Engineer: The target is an HTH HARE-type domain-containing protein from the Bacteroidota/Chlorobiota group, possibly a single domain of it. The site spans helices and neighboring loops and strands, and the design is a 68-residue minibinder.

Target sequence: MPPKIQLQHPLGKKAISMEKDKYETLKNAVLNFLMAKGESTHTEILQSITEDFKKNKVKFAGSVEWHLEWIKLDMEAKKEIKRIGKSPIKFTML

Starting binder: NNAAFANGYGPPSAEDIQQIIEAARALWELLTGAERAVLAEVIRTRDPYAAHKLLRILRRVPEEELAQ

Structure prediction before any mutation:
Amino acid sequence: MPPKIQLQHPLGKKAISMEKDKYETLKNAVLNFLMAKGESTHTEILQSITEDFKKNKVKFAGSVEWHLEWIKLDMEAKKEIKRIGKSPIKFTML
Amino acid sequence: NNAAFANGYGPPSAEDIQQIIEAARALWELLTGAERAVLAEVIRTRDPYAAHKLLRILRRVPEEELAQ
């Protein structure tokens, strides 16, 4: 069975488990994007990651958006990123 | 068209759909009647497009709770 990582929710709610390969692939992509671009919206992060996965022929089974939502929640819980603003909400590295 | 998935790799998998359903059930008390109808549709059909709609509902709830 592929190894899984248990994610965290910033408010302590029940979170999903994610295959380690998916977790590492997405988290590295989010970190690389935010380090390069700075604060960004969900849509900006998703579009960049999707374009990079297509360019680099990354195999990612299932919904990138579903997994990205959980990566952001997990990184927020771990104090690695935070959300700011309201219209639109943006994410920035801590 | 599948541009709404914004991932270039297709719709939610069966595992994704199950996880989305479980997350929505956990938030039942925060869902509107219309949102609960979407959940019922996804449970019944396991349709990826309906599940994507439910995913957007779920994003709304955490986003509202965490936005300050």

How do the two meet?

Analyst: Mainly through the binder's second and fourth helices, which gather D16, Q19, I20, L55 and L58 around the target's W66. All structures here are predicted, and each outcome is computed from the modelled interface rather than measured.

Engineer: Call the best design at each point the parent. What does D16→S/E63→S do? In helix 2, the binder's D16 hydrogen-bonds to the backbone of target S63 and touches target W66, while E63 in helix 4 rests against target I89.

Analyst: This variant comes out far behind in the prediction and is dropped. It has no reliable placement on the target. Serine may be too short to keep the backbone hydrogen bond, but the effects of the two mutations can't be separated.

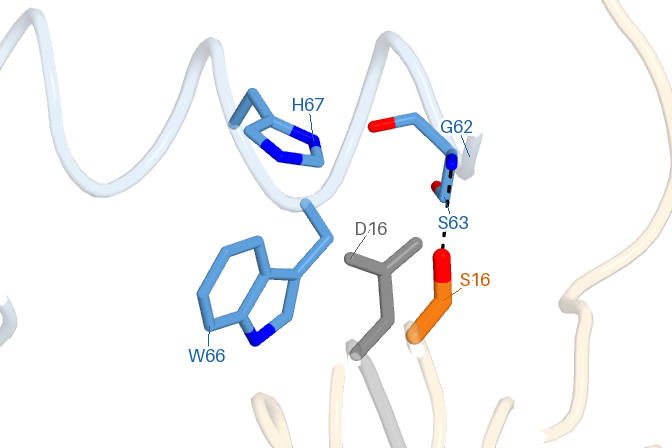
D16→S is shown with target G62, S63, W66 and H67, with the old side chain gray, the new one orange and the target's residues blue. In every panel, a dashed line is a polar contact in that particular model; some don't hold up in repeat predictions, and the text doesn't count them.

Engineer: And L66→Q? Near the end of binder helix 4, the leucine lies against the target's P10, L11 and R83.

Analyst: It falls far behind the parent, and the prediction leaves its position uncertain. Proline, leucine and the stem of arginine offer a largely nonpolar surface, which probably suits leucine better than a polar amide.

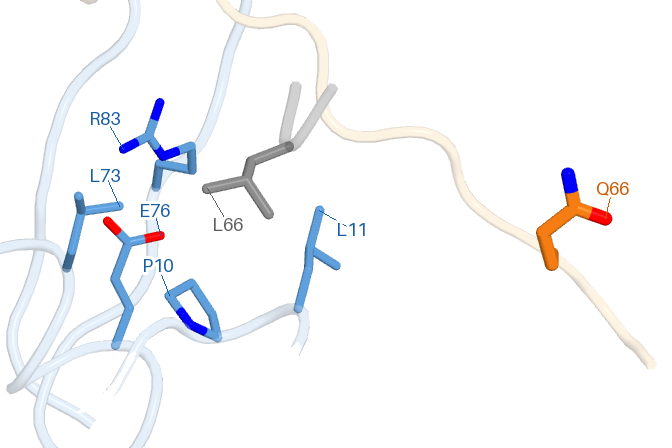
L66→Q is laid onto the parent's pose beside target P10, L11, L73, E76 and R83.

Engineer: What about Q18→E, in helix 2, where the glutamine makes no consistent contact with the target?

Analyst: That comes out ahead and becomes the parent. The glutamate has no steady partner either, but elsewhere binder E22 gains a salt bridge to target K14, binder R56 meets target E65, and binder R59 hydrogen-bonds to target H42. The benefit seems indirect, perhaps through altered charge or a small shift in how the helices sit.

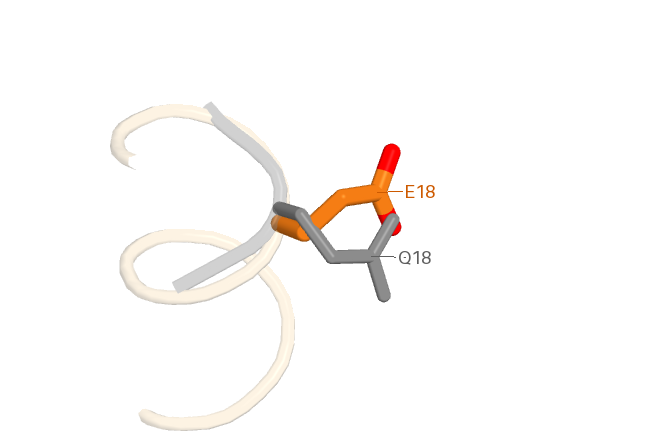
Q18→E is shown with no target residue near enough to draw.

Engineer: How does L66→A fare, shortening the leucine that touches target P10, L11 and R83?

Analyst: The prediction puts it far behind, with no dependable binding arrangement, so leucine stays. Alanine is nonpolar but has little reach. Together with the glutamine result, this suggests that the patch needs both bulk and hydrophobic character.

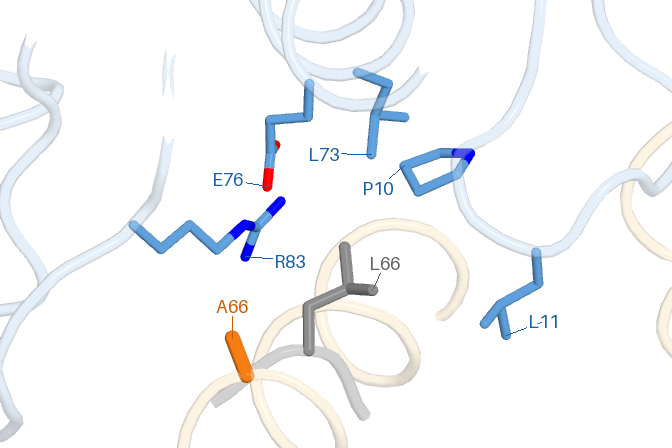
L66→A appears with target P10, L11, L73, E76 and R83.

Engineer: Suppose it is paired, as E63→D/L66→A. The parent's E63 touches target I89, and its L66 covers that same patch.

Analyst: The pair also lands far behind the parent. Binder D63 keeps target I89 and forms a salt bridge with target R83, but A66 holds no steady contact. Binder Y9 loses target F53, binder L58 loses target W66, and the hydrogen bond to target H42 goes. The missing leucine is the likely cause, since L66→A alone does so badly.

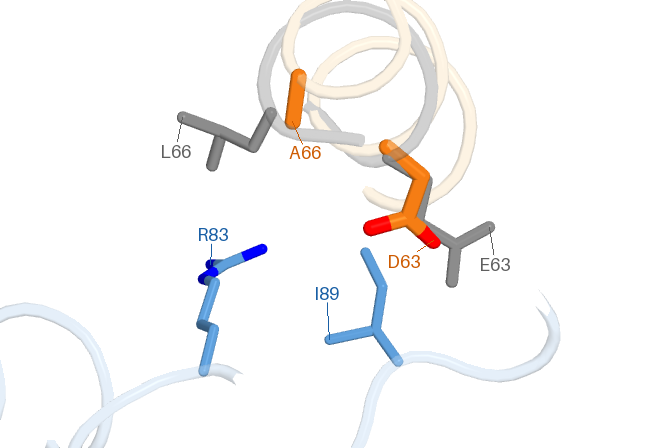
E63→D/L66→A is shown with target R83 and I89, with the parent laid onto the new pose.

Engineer: What happens with Y9→M? This binder loop tyrosine touches target T50, F53, K54 and V64, and hydrogen-bonds to the backbone of K54.

Analyst: It comes out about level, and the parent keeps tyrosine. Methionine retains only the contacts with target T50 and V64. That nonpolar packing may be enough here, even without the ring and its hydrogen bond.

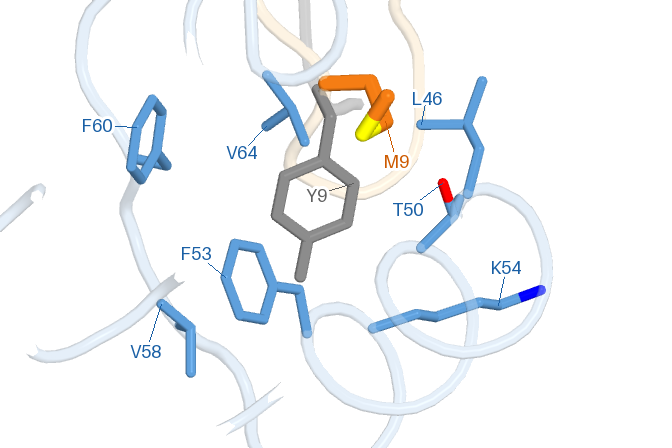
Y9→M is drawn among target residues including T50, F53, K54 and V64.

Engineer: And L55→F? The leucine, in binder helix 4, sits against the target's E65 and W66.

Analyst: This one comes out behind and is set aside. Phenylalanine keeps both partners and reaches target E69, while binder L27 meets target K13. However, binder R56 and L58 lose their packing on target E65 and W66 respectively, and binder R59 loses its hydrogen bond to target H42. The larger ring may nudge its neighbors out of place.

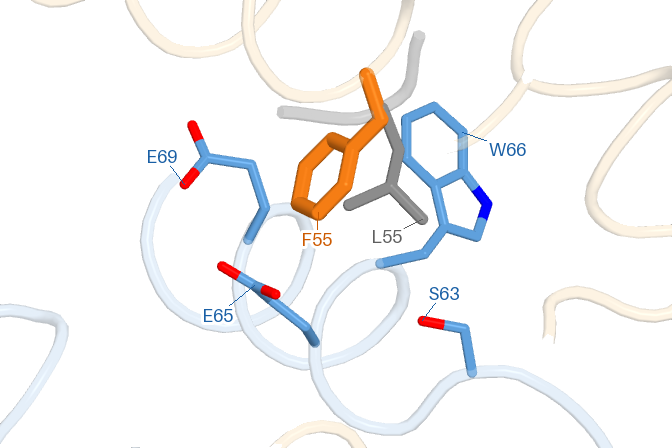
L55→F is shown beside target S63, E65, W66 and E69.

Engineer: What about A23→I, in helix 2? The alanine only grazes target W66.

Analyst: It moves ahead in the prediction, and the new parent carries it along with Q18→E. Isoleucine contacts the target's K14, A15, I16, W66 and W70, and binder E22 and A26 now lean on target K14. The branched hydrocarbon probably fills space beside the tryptophans that alanine leaves open, shielding nonpolar surface from water.

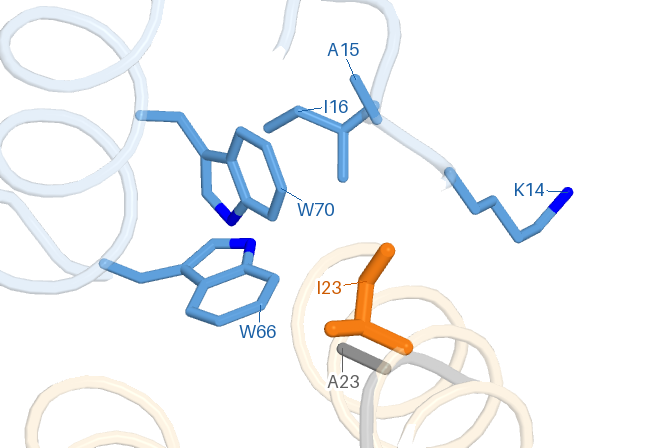
A23→I appears with target K14, A15, I16, W66 and W70.

Engineer: How does A6→P do? This alanine in helix 1 has no regular target partner.

Analyst: The prediction is essentially unchanged, so alanine stays. Proline finds no partner either. It often disrupts helices, but any local distortion here seems to matter little to the interface.

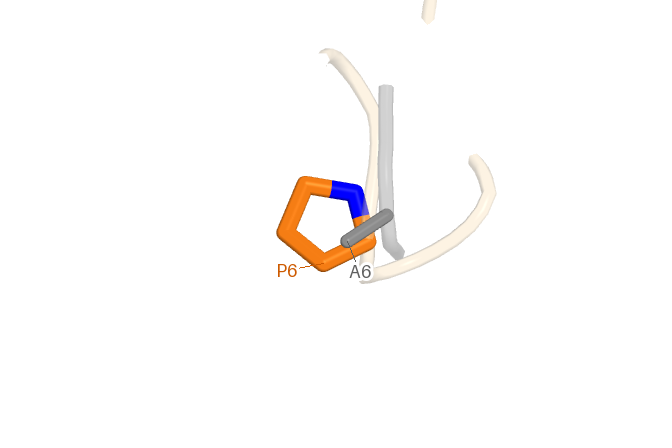
A6→P is shown without target residues, as none lies close enough.

Engineer: And K53→R, at a helix 4 lysine with no lasting target contact?

Analyst: It finishes level with the parent and isn't kept. Arginine preserves the positive charge and likewise stays unengaged, so the target presumably meets much the same surface.

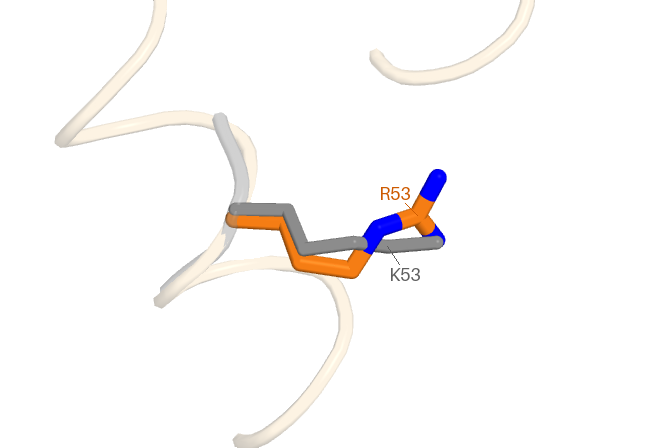
K53→R is pictured with no target residue in drawing range.

Engineer: What does L39→I do? The leucine belongs to helix 3 and doesn't consistently touch the target.

Analyst: The two designs come out about even, and the parent stands. Isoleucine makes no steady contact itself. Binder I23 loses target A15, binder A26 loses target K14, and binder R56 loses its packing on target E65, which suggests that these particular contacts are dispensable.

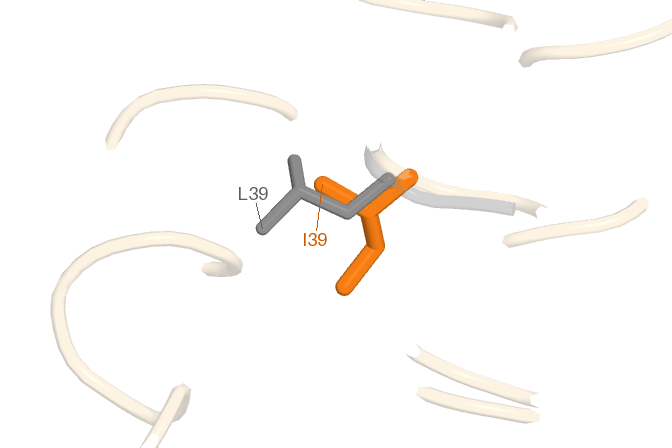
L39→I is shown with no target residue close enough to include.

Engineer: Take L55→R, replacing the leucine that lies against target E65 and W66.

Analyst: It trails the parent in the prediction, so leucine remains. Arginine touches target E65, W66 and E69 and forms salt bridges with both glutamates. Meanwhile, binder Y9 loses its hydrogen bond to the backbone of target V58 and its packing on target F60 and V64. As with phenylalanine, a larger side chain adds local contacts but seems to disturb the fit elsewhere, even with complementary charge.

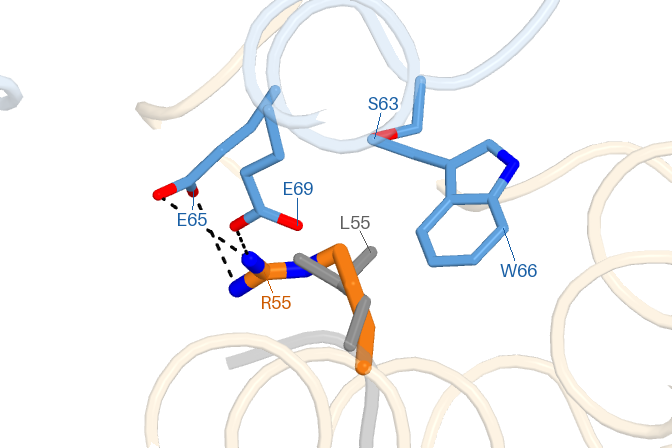
L55→R is drawn with target S63, E65, W66 and E69.

Engineer: What about W28→Y/P62→Q? The binder's W28, in helix 2, has no steady target contact, and its P62, in helix 4, touches target L73.

Analyst: The pair comes out ahead, and both mutations pass into the parent. Binder Y28 remains unengaged, while Q62 keeps target L73 and adds a hydrogen bond to target H9. Binder E65 loses its contact with target L11. The new bond could help, as could removing a proline from a helix, but neither mutation appears alone, so the credit can't be assigned.

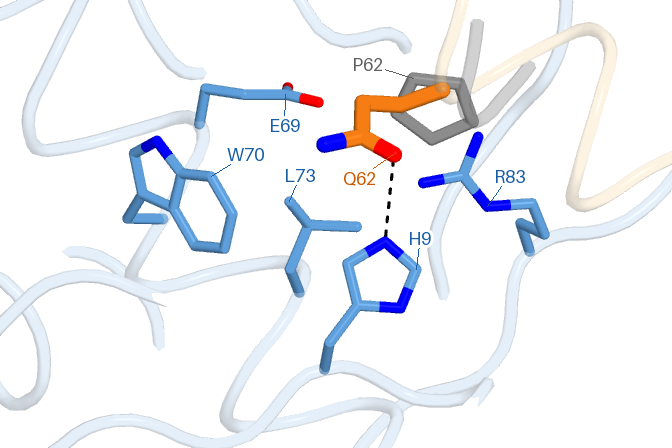
P62→Q is shown with target H9, E69, W70, L73 and R83.

Engineer: And S13→T/E65→L? The binder's loop residue S13 brushes target G62 and S63. Its E65, in helix 4, lies against target K13 and forms a salt bridge with it.

Analyst: There is no real movement in the prediction, and neither mutation is adopted. Threonine skims target A61 and G62. Leucine still touches target K13 without the salt bridge, so packing along the lysine's stem may serve about as well as an exposed charge pair.

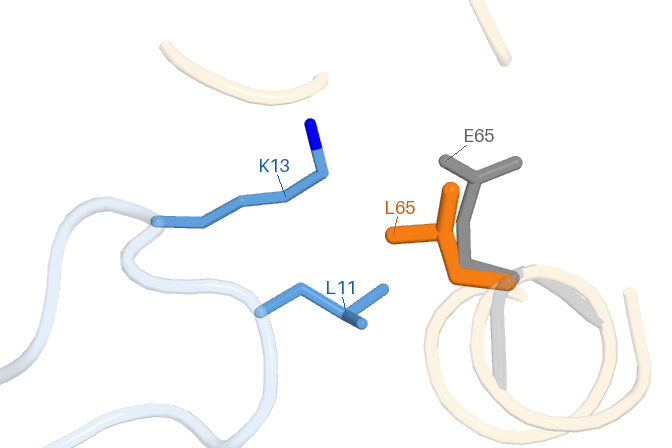
The binder's E65→L appears beside target L11 and K13.

Engineer: How does H52→S compare? That histidine in helix 4 only just reaches target E65.

Analyst: It comes out roughly level, leaving the parent unchanged. Serine has no consistent contact, and the histidine's glancing one probably contributes little.

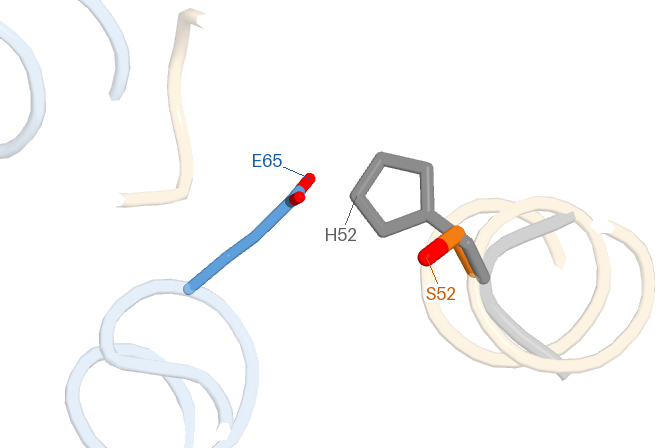
H52→S is shown near target E65.

Engineer: What about S13→T alone, at the serine that lightly touches target G62 and S63?

Analyst: It about matches the parent, which keeps serine. Threonine again makes only faint contact with target A61 and G62, so its extra methyl group apparently finds little to pack against.

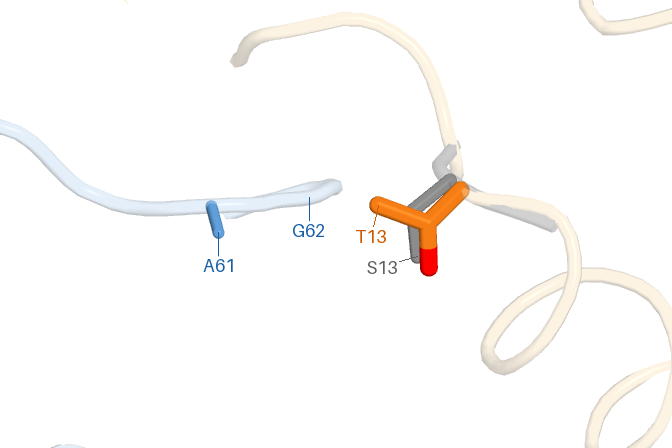
S13→T is pictured with target A61 and G62.

Engineer: And E63→D alone, shortening the glutamate that rests on target I89?

Analyst: The prediction places it about level, so it isn't carried forward. Aspartate keeps target I89 and gains a salt bridge to target R83, but it also sits near the negative charge of target E69. Attraction and repulsion may cancel. This also supports L66→A as the reason E63→D/L66→A falls behind.

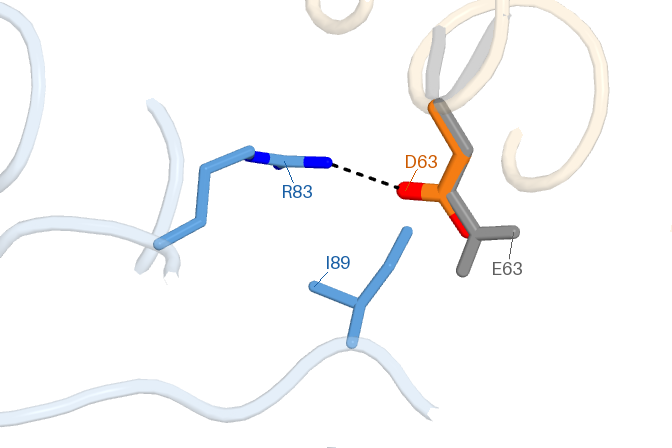
E63→D is drawn beside target R83 and I89.

Engineer: What does A6→S do? In the current parent, this helix 1 alanine has a marginal contact with target K54.

Analyst: It comes out neither ahead nor behind, and alanine stays. Serine has no steady partner. With proline also making no difference, the position seems to have little influence on the interface.

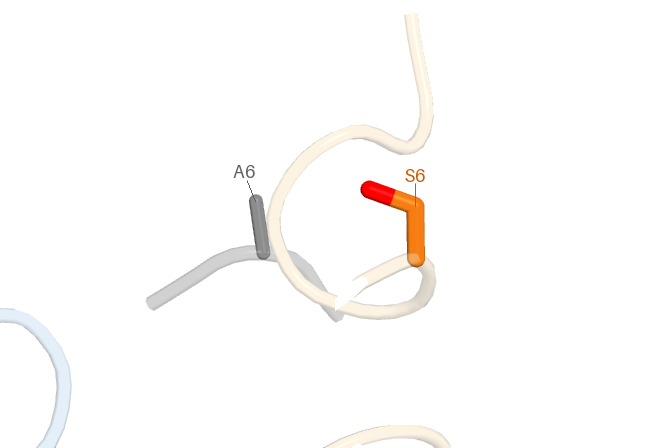
A6→S is shown with the parent laid onto the new pose and no target residue near enough to draw.

Engineer: Which design is best overall?

Analyst: The one carrying Q18→E/A23→I/W28→Y/P62→Q. It comes out far ahead of the start in the prediction, with a confidently modelled interface.

Final binder: NNAAFANGYGPPSAEDIEQIIEIARALYELLTGAERAVLAEVIRTRDPYAAHKLLRILRRVQEEELAQ

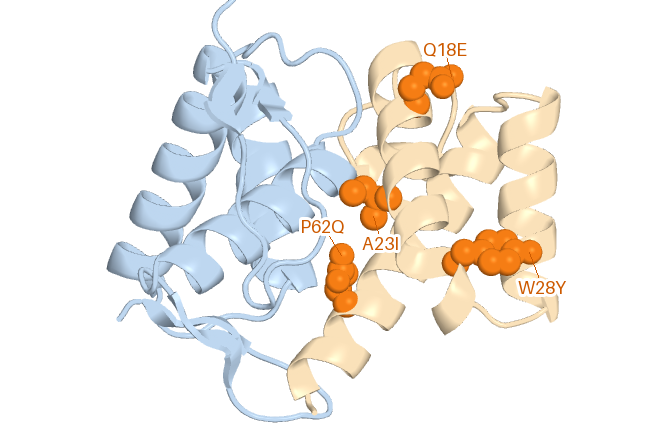
The whole final complex is shown with the target pale blue, the binder pale orange and the side chains that differ from the start as orange spheres.

Engineer: So what does this target want from a binder?

Analyst: The predictions favor hydrophobic side chains of a suitable size: isoleucine at binder position 23 beside target W66 and W70, leucine at 55 against target E65 and W66, and leucine at 66 on target P10, L11 and R83. Binder I20 and L58 complete the packing around target W66.

Polar contacts surround that packing in the model. Binder D16 and Q19 hydrogen-bond to the target backbone, R59 to target H42, and Q62 to target H9, though no variant isolates their contributions. The predictions also favor glutamate at binder position 18, and Y28 together with Q62. Binder position 9 accepts tyrosine or methionine, 63 accepts either acidic residue, and the peripheral positions 6, 13, 39, 52, 53 and 65 tolerate the substitutions tried.

The changes to avoid, on these predictions, are a small or polar residue at binder position 66, a larger one such as phenylalanine or arginine at 55, and serines at 16 and 63 together. An added salt bridge is no guarantee of better predicted binding, so judge each new contact alongside what happens to the rest of the interface.